The target was a LytTR family transcriptional regulator from Bacillota, possibly a single domain of it.

Target sequence: MSCDDIVYFEKKGRQAVIHTISENFKANMTTEEIWKQLDDKVFAHIHVSYIINLGHIRAIDGDEVVMDNEERLLIARSHKQNLKEKHMEFVRRMV

Starting minibinder sequence: MNASEIINKIRMLLRMLRRIIRSMRRGGSSDDDDEYDVRLAIQIIRQILEYLYYLEELLEEEEAQ

All structures and binding outcomes described here were computed predictions, and none was measured in an experiment.

## Variant 1: D32E

D32E lengthened an acidic side chain in the binder's second helix that only grazed target K84. The modelled interaction was essentially unchanged, and the starting design remained the incumbent. The variant could not be placed reliably on the target, so its contacts were uncertain.

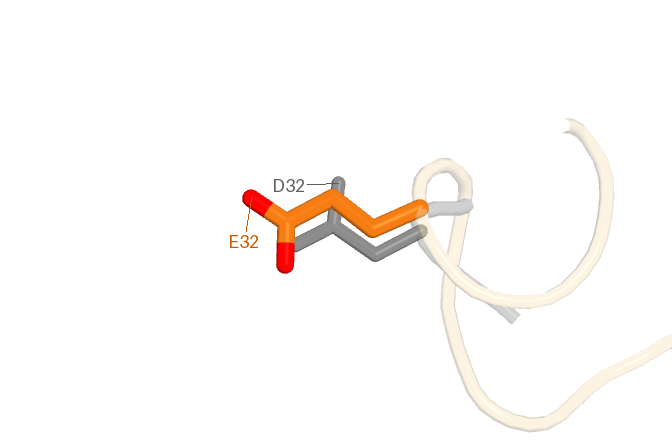
D32E, with no target residue near enough to draw; close-ups show old side chains in gray, new ones in orange and target residues in blue. In every panel, a dashed line is a polar contact in that particular model; the text goes by what most predictions agree on, which may be fewer bonds.

## Variant 2: Y51L

Y51L replaced a helix 2 tyrosine that lay against target V95 and hydrogen-bonded to the backbone of target M94. Predicted binding held steady, and the incumbent stayed. Leucine kept the V95 contact without the hydrogen bond, suggesting that a nonpolar side chain sufficed here. Elsewhere, binder Q47 gained a bond to the target backbone and binder Y36 lost one.

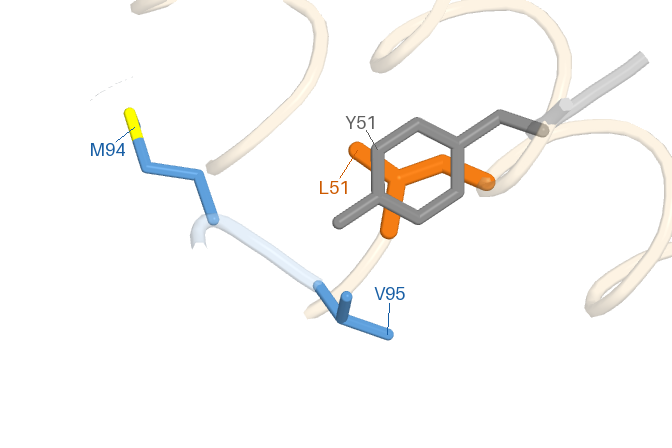
Y51L beside target M94 and V95.

## Variant 3: Y36T

Y36T removed a helix 2 ring that rested on target I60, K84 and M88 and hydrogen-bonded to H87 and the K84 backbone. The modelled interaction got weaker, and the substitution was dropped. No dependable pose emerged. Threonine also has a hydroxyl, but was probably too short to span these partners.

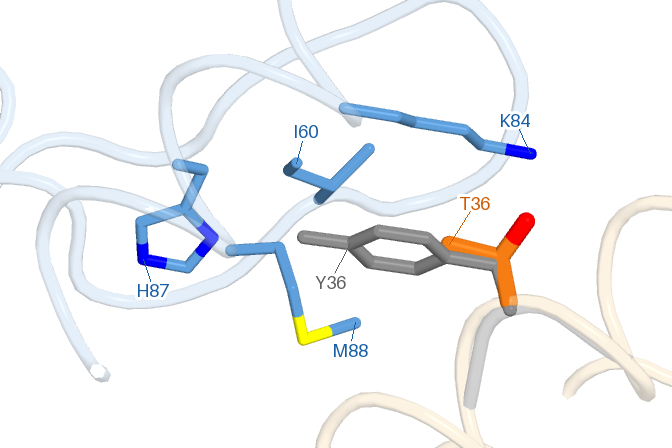
Y36T overlaid on the incumbent's pose, with target I60, K84, H87 and M88.

## Variant 4: R19V

In helix 1, R19V replaced an arginine lying against target R58, with the two positive charges close together. This was predicted to weaken binding and was not kept. The variant's placement was uncertain. Removing a like charge was evidently not enough; a short, branched, nonpolar side chain may have suited this polar spot poorly.

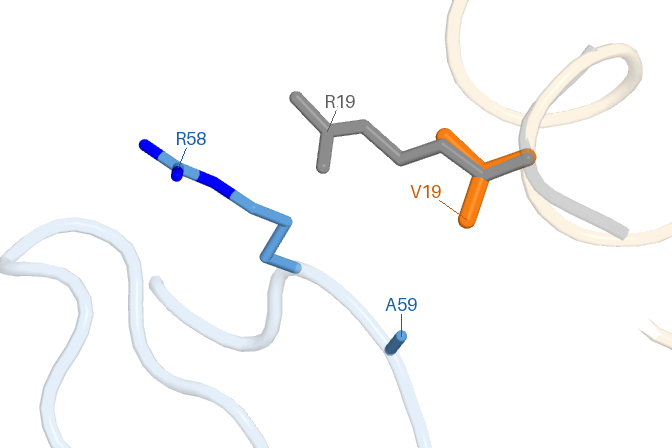
R19V overlaid on the incumbent's pose, with target R58 and A59.

## Variant 5: S23Y and Q43E

S23Y enlarged a helix 1 residue with no lasting target contact. Q43E charged a helix 2 residue that touched target M88 and R92 and hydrogen-bonded to the latter. The modelled interaction got stronger, making this the incumbent.

Y23 reached target A59 and D61, while E43 kept both neighbors and formed a salt bridge with R92. Added surface and complementary charge were both plausible causes, but their shares could not be separated.

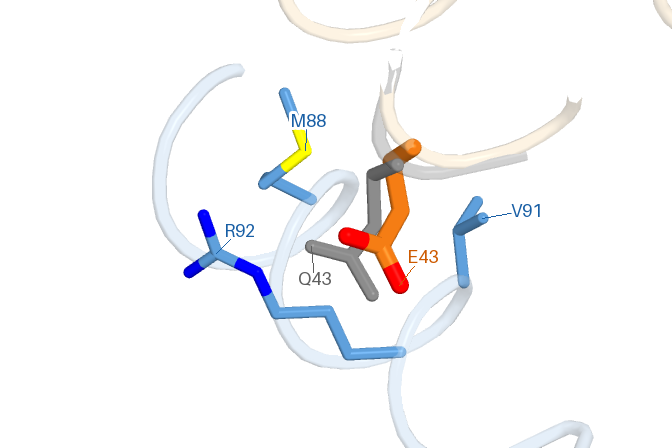
Q43E with target M88, V91 and R92.

## Variant 6: R19V, E43A and Y51F

R19V removed the arginine beside target R58, E43A removed the acid paired with target R92, and Y51F took the hydroxyl from a ring now only brushing target M94 and V95. Predicted binding weakened sharply, and all three were discarded. No reliable pose was found. R19V had already been unfavorable alone, and losing the salt bridge may have compounded it.

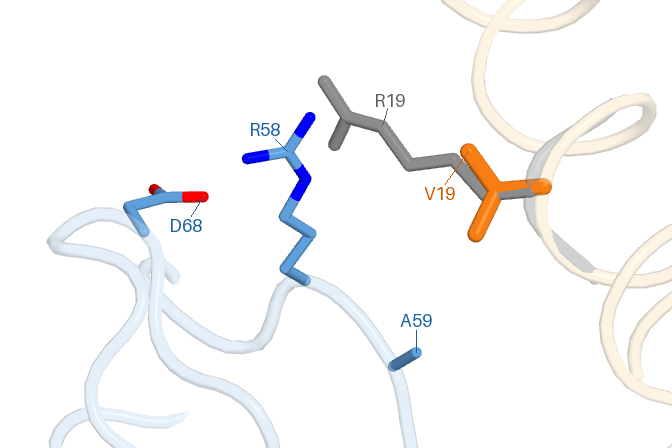
R19V overlaid on the incumbent's pose, with target R58, A59 and D68.

## Variant 7: I6V

I6V trimmed a helix 1 residue that had no persistent contact with the target. It was predicted to strengthen binding and joined the incumbent. Valine made no steady contact either, and binder Y36 lost its contact with target I60, so the contacts did not explain the gain.

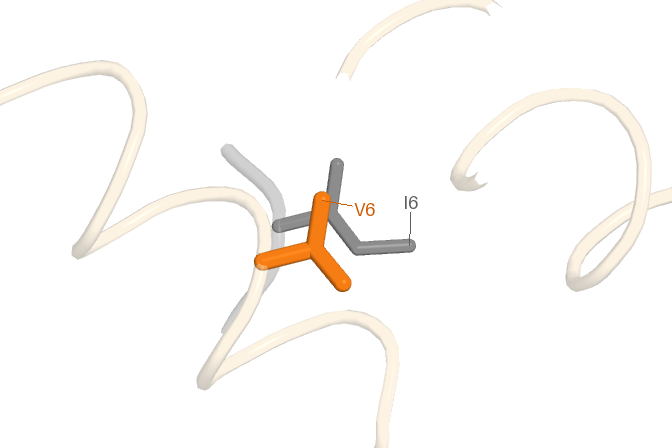
I6V, with no target residue near enough to draw.

## Variant 8: Y36V and E43D

Y36V replaced the tyrosine engaging target K84, H87 and M88, and E43D shortened the acid bridging to target R92. The modelled interaction got much weaker, so the incumbent stood. The variant had no trustworthy pose. Valine lacked tyrosine's reach and hydroxyl, and aspartate may have fallen short of R92; either could have contributed.

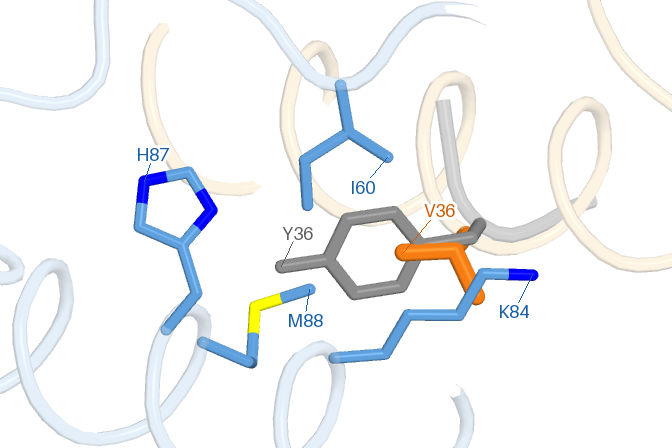
Y36V overlaid on the incumbent's pose, with target I60, K84, H87 and M88.

## Variant 9: R19N, I44L and I45T

R19N replaced the arginine that hydrogen-bonded to the backbone of target R58 while sitting near its charge. In helix 2, I44L altered a residue that grazed target V91, and I45T one with no steady contact. Together they were predicted to strengthen binding, and all were carried forward.

N19 stayed against R58, L44 settled onto V91, and T45 remained out of contact. Asparagine may have eased repulsion while staying polar, as valine could not, though the improved leucine packing was an equally possible cause.

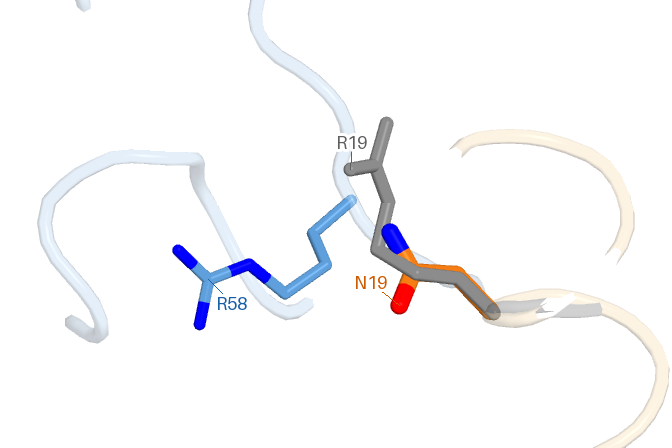
R19N beside target R58.

## Variant 10: Y51L

Y51L returned in a background where the tyrosine made only glancing contact with target M94. The modelled interaction got stronger, and the variant became the incumbent. L51 rested on target V95, while binder K9 gained a hydrogen bond to the M94 backbone and binder M12 met M94. Unlike in variant 2, the tyrosine had no hydrogen bond to give up, which may explain the different result.

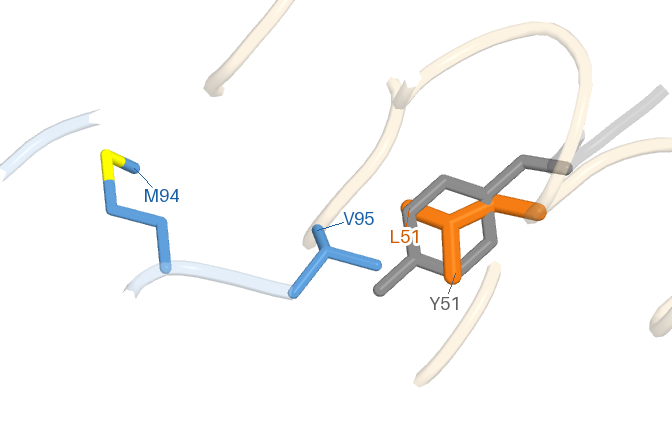
Y51L with target M94 and V95.

## Variant 11: K9R and D33Q

K9R changed the helix 1 lysine bonded to the backbone of target M94. D33Q neutralized a helix 2 aspartate that formed salt bridges with target K80 and K84. The pair was predicted to weaken binding greatly and was set aside.

R9 preserved the backbone bond. Q33 touched target I60 and hydrogen-bonded to its backbone and to K84, but both salt bridges were gone. That loss was the likelier cause, although D33Q was not tested alone.

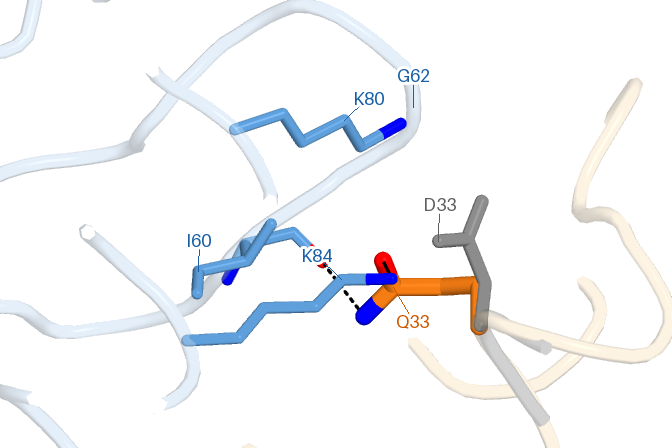
D33Q with target I60, G62, K80 and K84.

## Variant 12: E56P

E56P put proline late in helix 2, where the glutamate had no stable target contact. The modelled interaction stayed about the same, as did the incumbent. Proline made no contact either, and any helix distortion was perhaps too remote from the interface to matter.

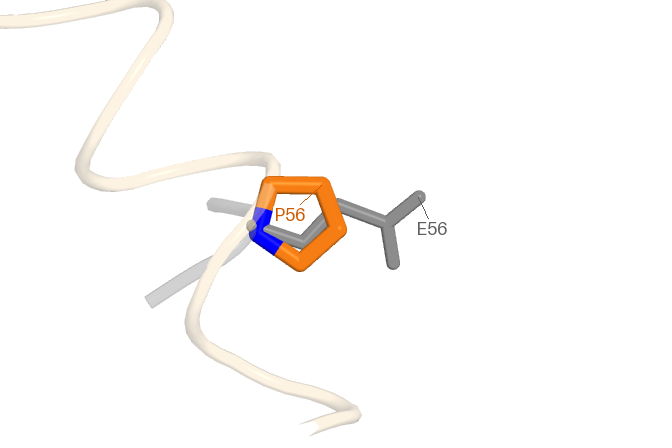
E56P, with no target residue near enough to draw.

## Variant 13: D32E and R39P

D32E and R39P changed helix 2 residues that skimmed target K84 and M88, respectively. The modelled interaction became far weaker, and neither was retained. Both new residues kept those marginal contacts, but binder Y36 traded target M88 for I60. Since D32E alone had been neutral earlier, suspicion fell on proline, which lacks a backbone NH and could have distorted the helix between binder Y36 and E43.

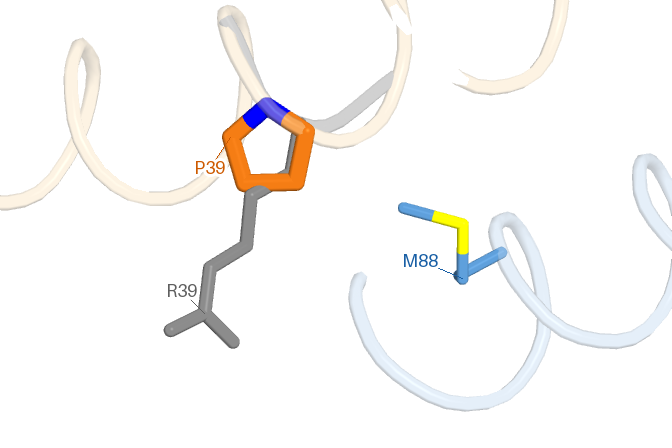
R39P beside target M88.

## Variant 14: S29P and Q47I

S29P altered a binder loop residue without steady target contact. Q47I replaced a helix 2 glutamine that touched target V95 and hydrogen-bonded to the backbone of target V91. Predicted binding became much weaker, leaving the incumbent in place.

I47 lay against V91 and V95 without the hydrogen bond, and P29 made no lasting contact. These contacts did not readily explain so large a loss. Proline may have constrained the loop unfavorably, or isoleucine may have fitted poorly.

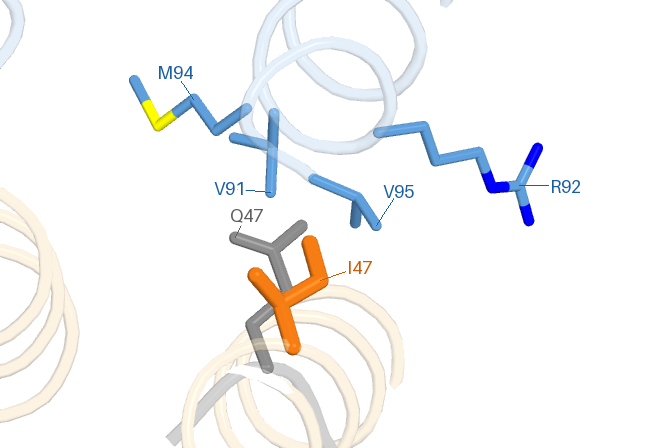
Q47I with target V91, R92, M94 and V95.

## Variant 15: M12L and Q47V

M12L changed a helix 1 methionine resting on target M94, and Q47V replaced the same glutamine beside target V91 and V95. The modelled interaction got stronger, and both entered the incumbent.

L12 met target F90, while V47 nestled among target V91, M94 and V95. Compact nonpolar side chains plausibly suited this hydrophobic patch. The glutamine's hydrogen bond thus appeared dispensable, but different accompanying substitutions prevented a clean comparison of valine with isoleucine.

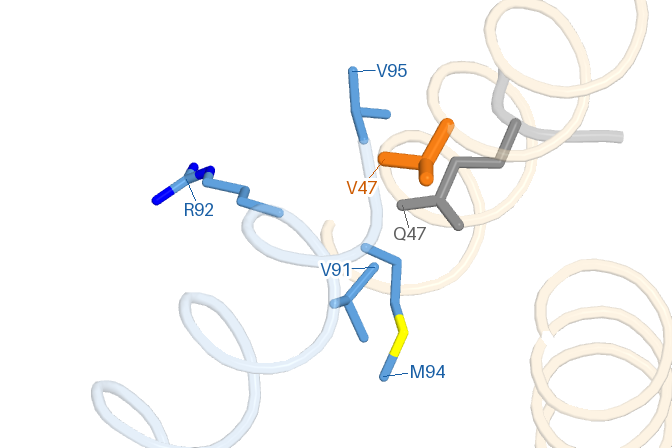
Q47V with target V91, R92, M94 and V95.

## Variant 16: K9L and E43Y

K9L replaced the lysine that touched target M94 and bonded to its backbone. E43Y replaced the glutamate that touched target M88 and paired with R92. This combination was predicted to weaken binding and was not adopted.

The binder shifted: L9 only brushed target V95, Y43 lay on target V91, R92 and V95, and binder L12 moved from target F90 to M94. The new packing apparently failed to make up for two lost polar links.

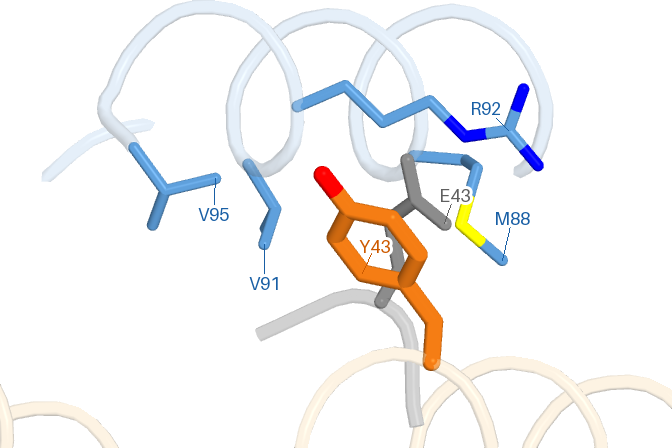
E43Y with target M88, V91, R92 and V95.

## Variant 17: K9N and D34G

K9N shortened the lysine bonded to the backbone of target M94, and D34G removed a helix 2 side chain with no steady contact. The two were predicted to strengthen binding, giving a new incumbent.

N9 kept both the bond and the M94 packing, while G34 stayed out of contact. Binder L13, N19 and I20 gained contacts with target V91, D68 and A59, respectively, though some others lapsed. A subtle reseating may have helped, but neither substitution could be credited alone.

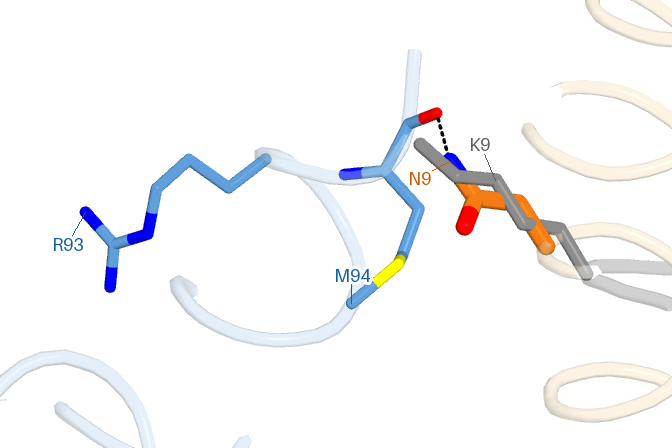
K9N with target R93 and M94.

## Variant 18: L40Y

L40Y enlarged a helix 2 leucine that sat against target H87 and M88. The modelled interaction got far weaker, and the leucine was kept. Y40 added a hydrogen bond to H87 and reached target V91, but binder Y23, S29 and L51 lost contacts with target D61, I60 and M94, respectively. The bulky central ring probably disturbed the fit on both sides.

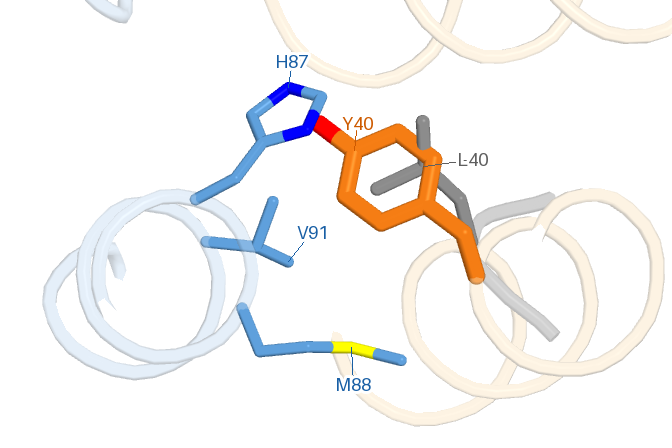
L40Y with target H87, M88 and V91.

## Variant 19: M1I and Y36K

M1I changed the binder's first residue, which grazed target M94 and V95. Y36K replaced the tyrosine engaging target I60, K84, H87 and M88. Binding was predicted to weaken severely, and the incumbent was retained. No reliable pose remained. Lysine was the likelier cause, since it removed the ring and put positive charge near target K84, although it was not tested alone.

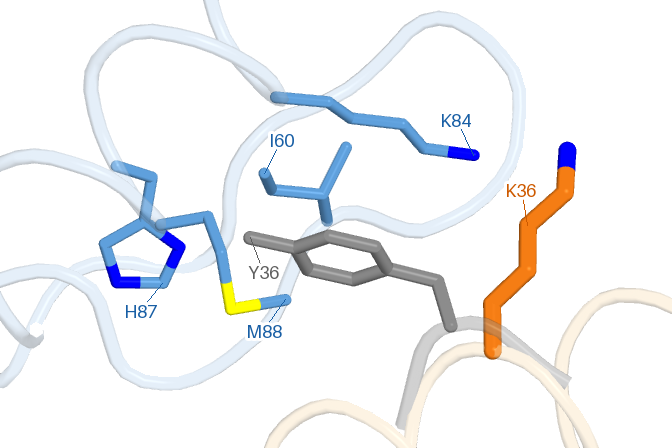
Y36K overlaid on the incumbent's pose, with target I60, K84, H87 and M88.

## The final design

The best design was variant 17, carrying I6V, K9N, M12L, R19N, S23Y, D34G, Q43E, I44L, I45T, Q47V and Y51L. Its interface was modelled with confidence, and its predicted binding was far stronger than that of the starting design.

Final sequence: MNASEVINNIRLLLRMLRNIIRYMRRGGSSDDDGEYDVRLAIELTRVILELLYYLEELLEEEEAQ

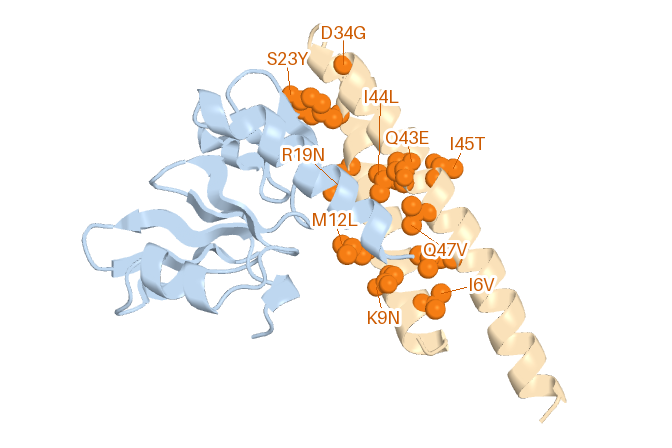
The final complex, with the target in pale blue, the binder in pale orange and side chains that differ from the start as orange spheres.

## What this target wants from a binder

Along the target's last helix, the predictions favored tyrosine at binder position 36, spanning target K84, H87 and M88, with leucine beside it at 40. They also favored acids at 33, facing target K80 and K84, and at 43, where glutamate paired with target R92, although the evidence for both came from combined substitutions.

The target's F90, V91, M94 and V95 were best covered in the models by moderately sized nonpolar side chains: leucine at binder positions 12, 13, 44 and 51, methionine at 16 and valine at 47. Binder N9 added a hydrogen bond to the M94 backbone. On the target's strands, the favored design placed a neutral, polar asparagine at 19, near target R58 and D68, and a tyrosine at 23, across target A59, D61 and V66.

The predictions argued against shrinking binder Y36, putting tyrosine at 40 or valine at 19, and, less directly, against giving up either acid or placing proline within the contacting stretch of helix 2. Extra contacts at one position were no gain when the fit elsewhere suffered.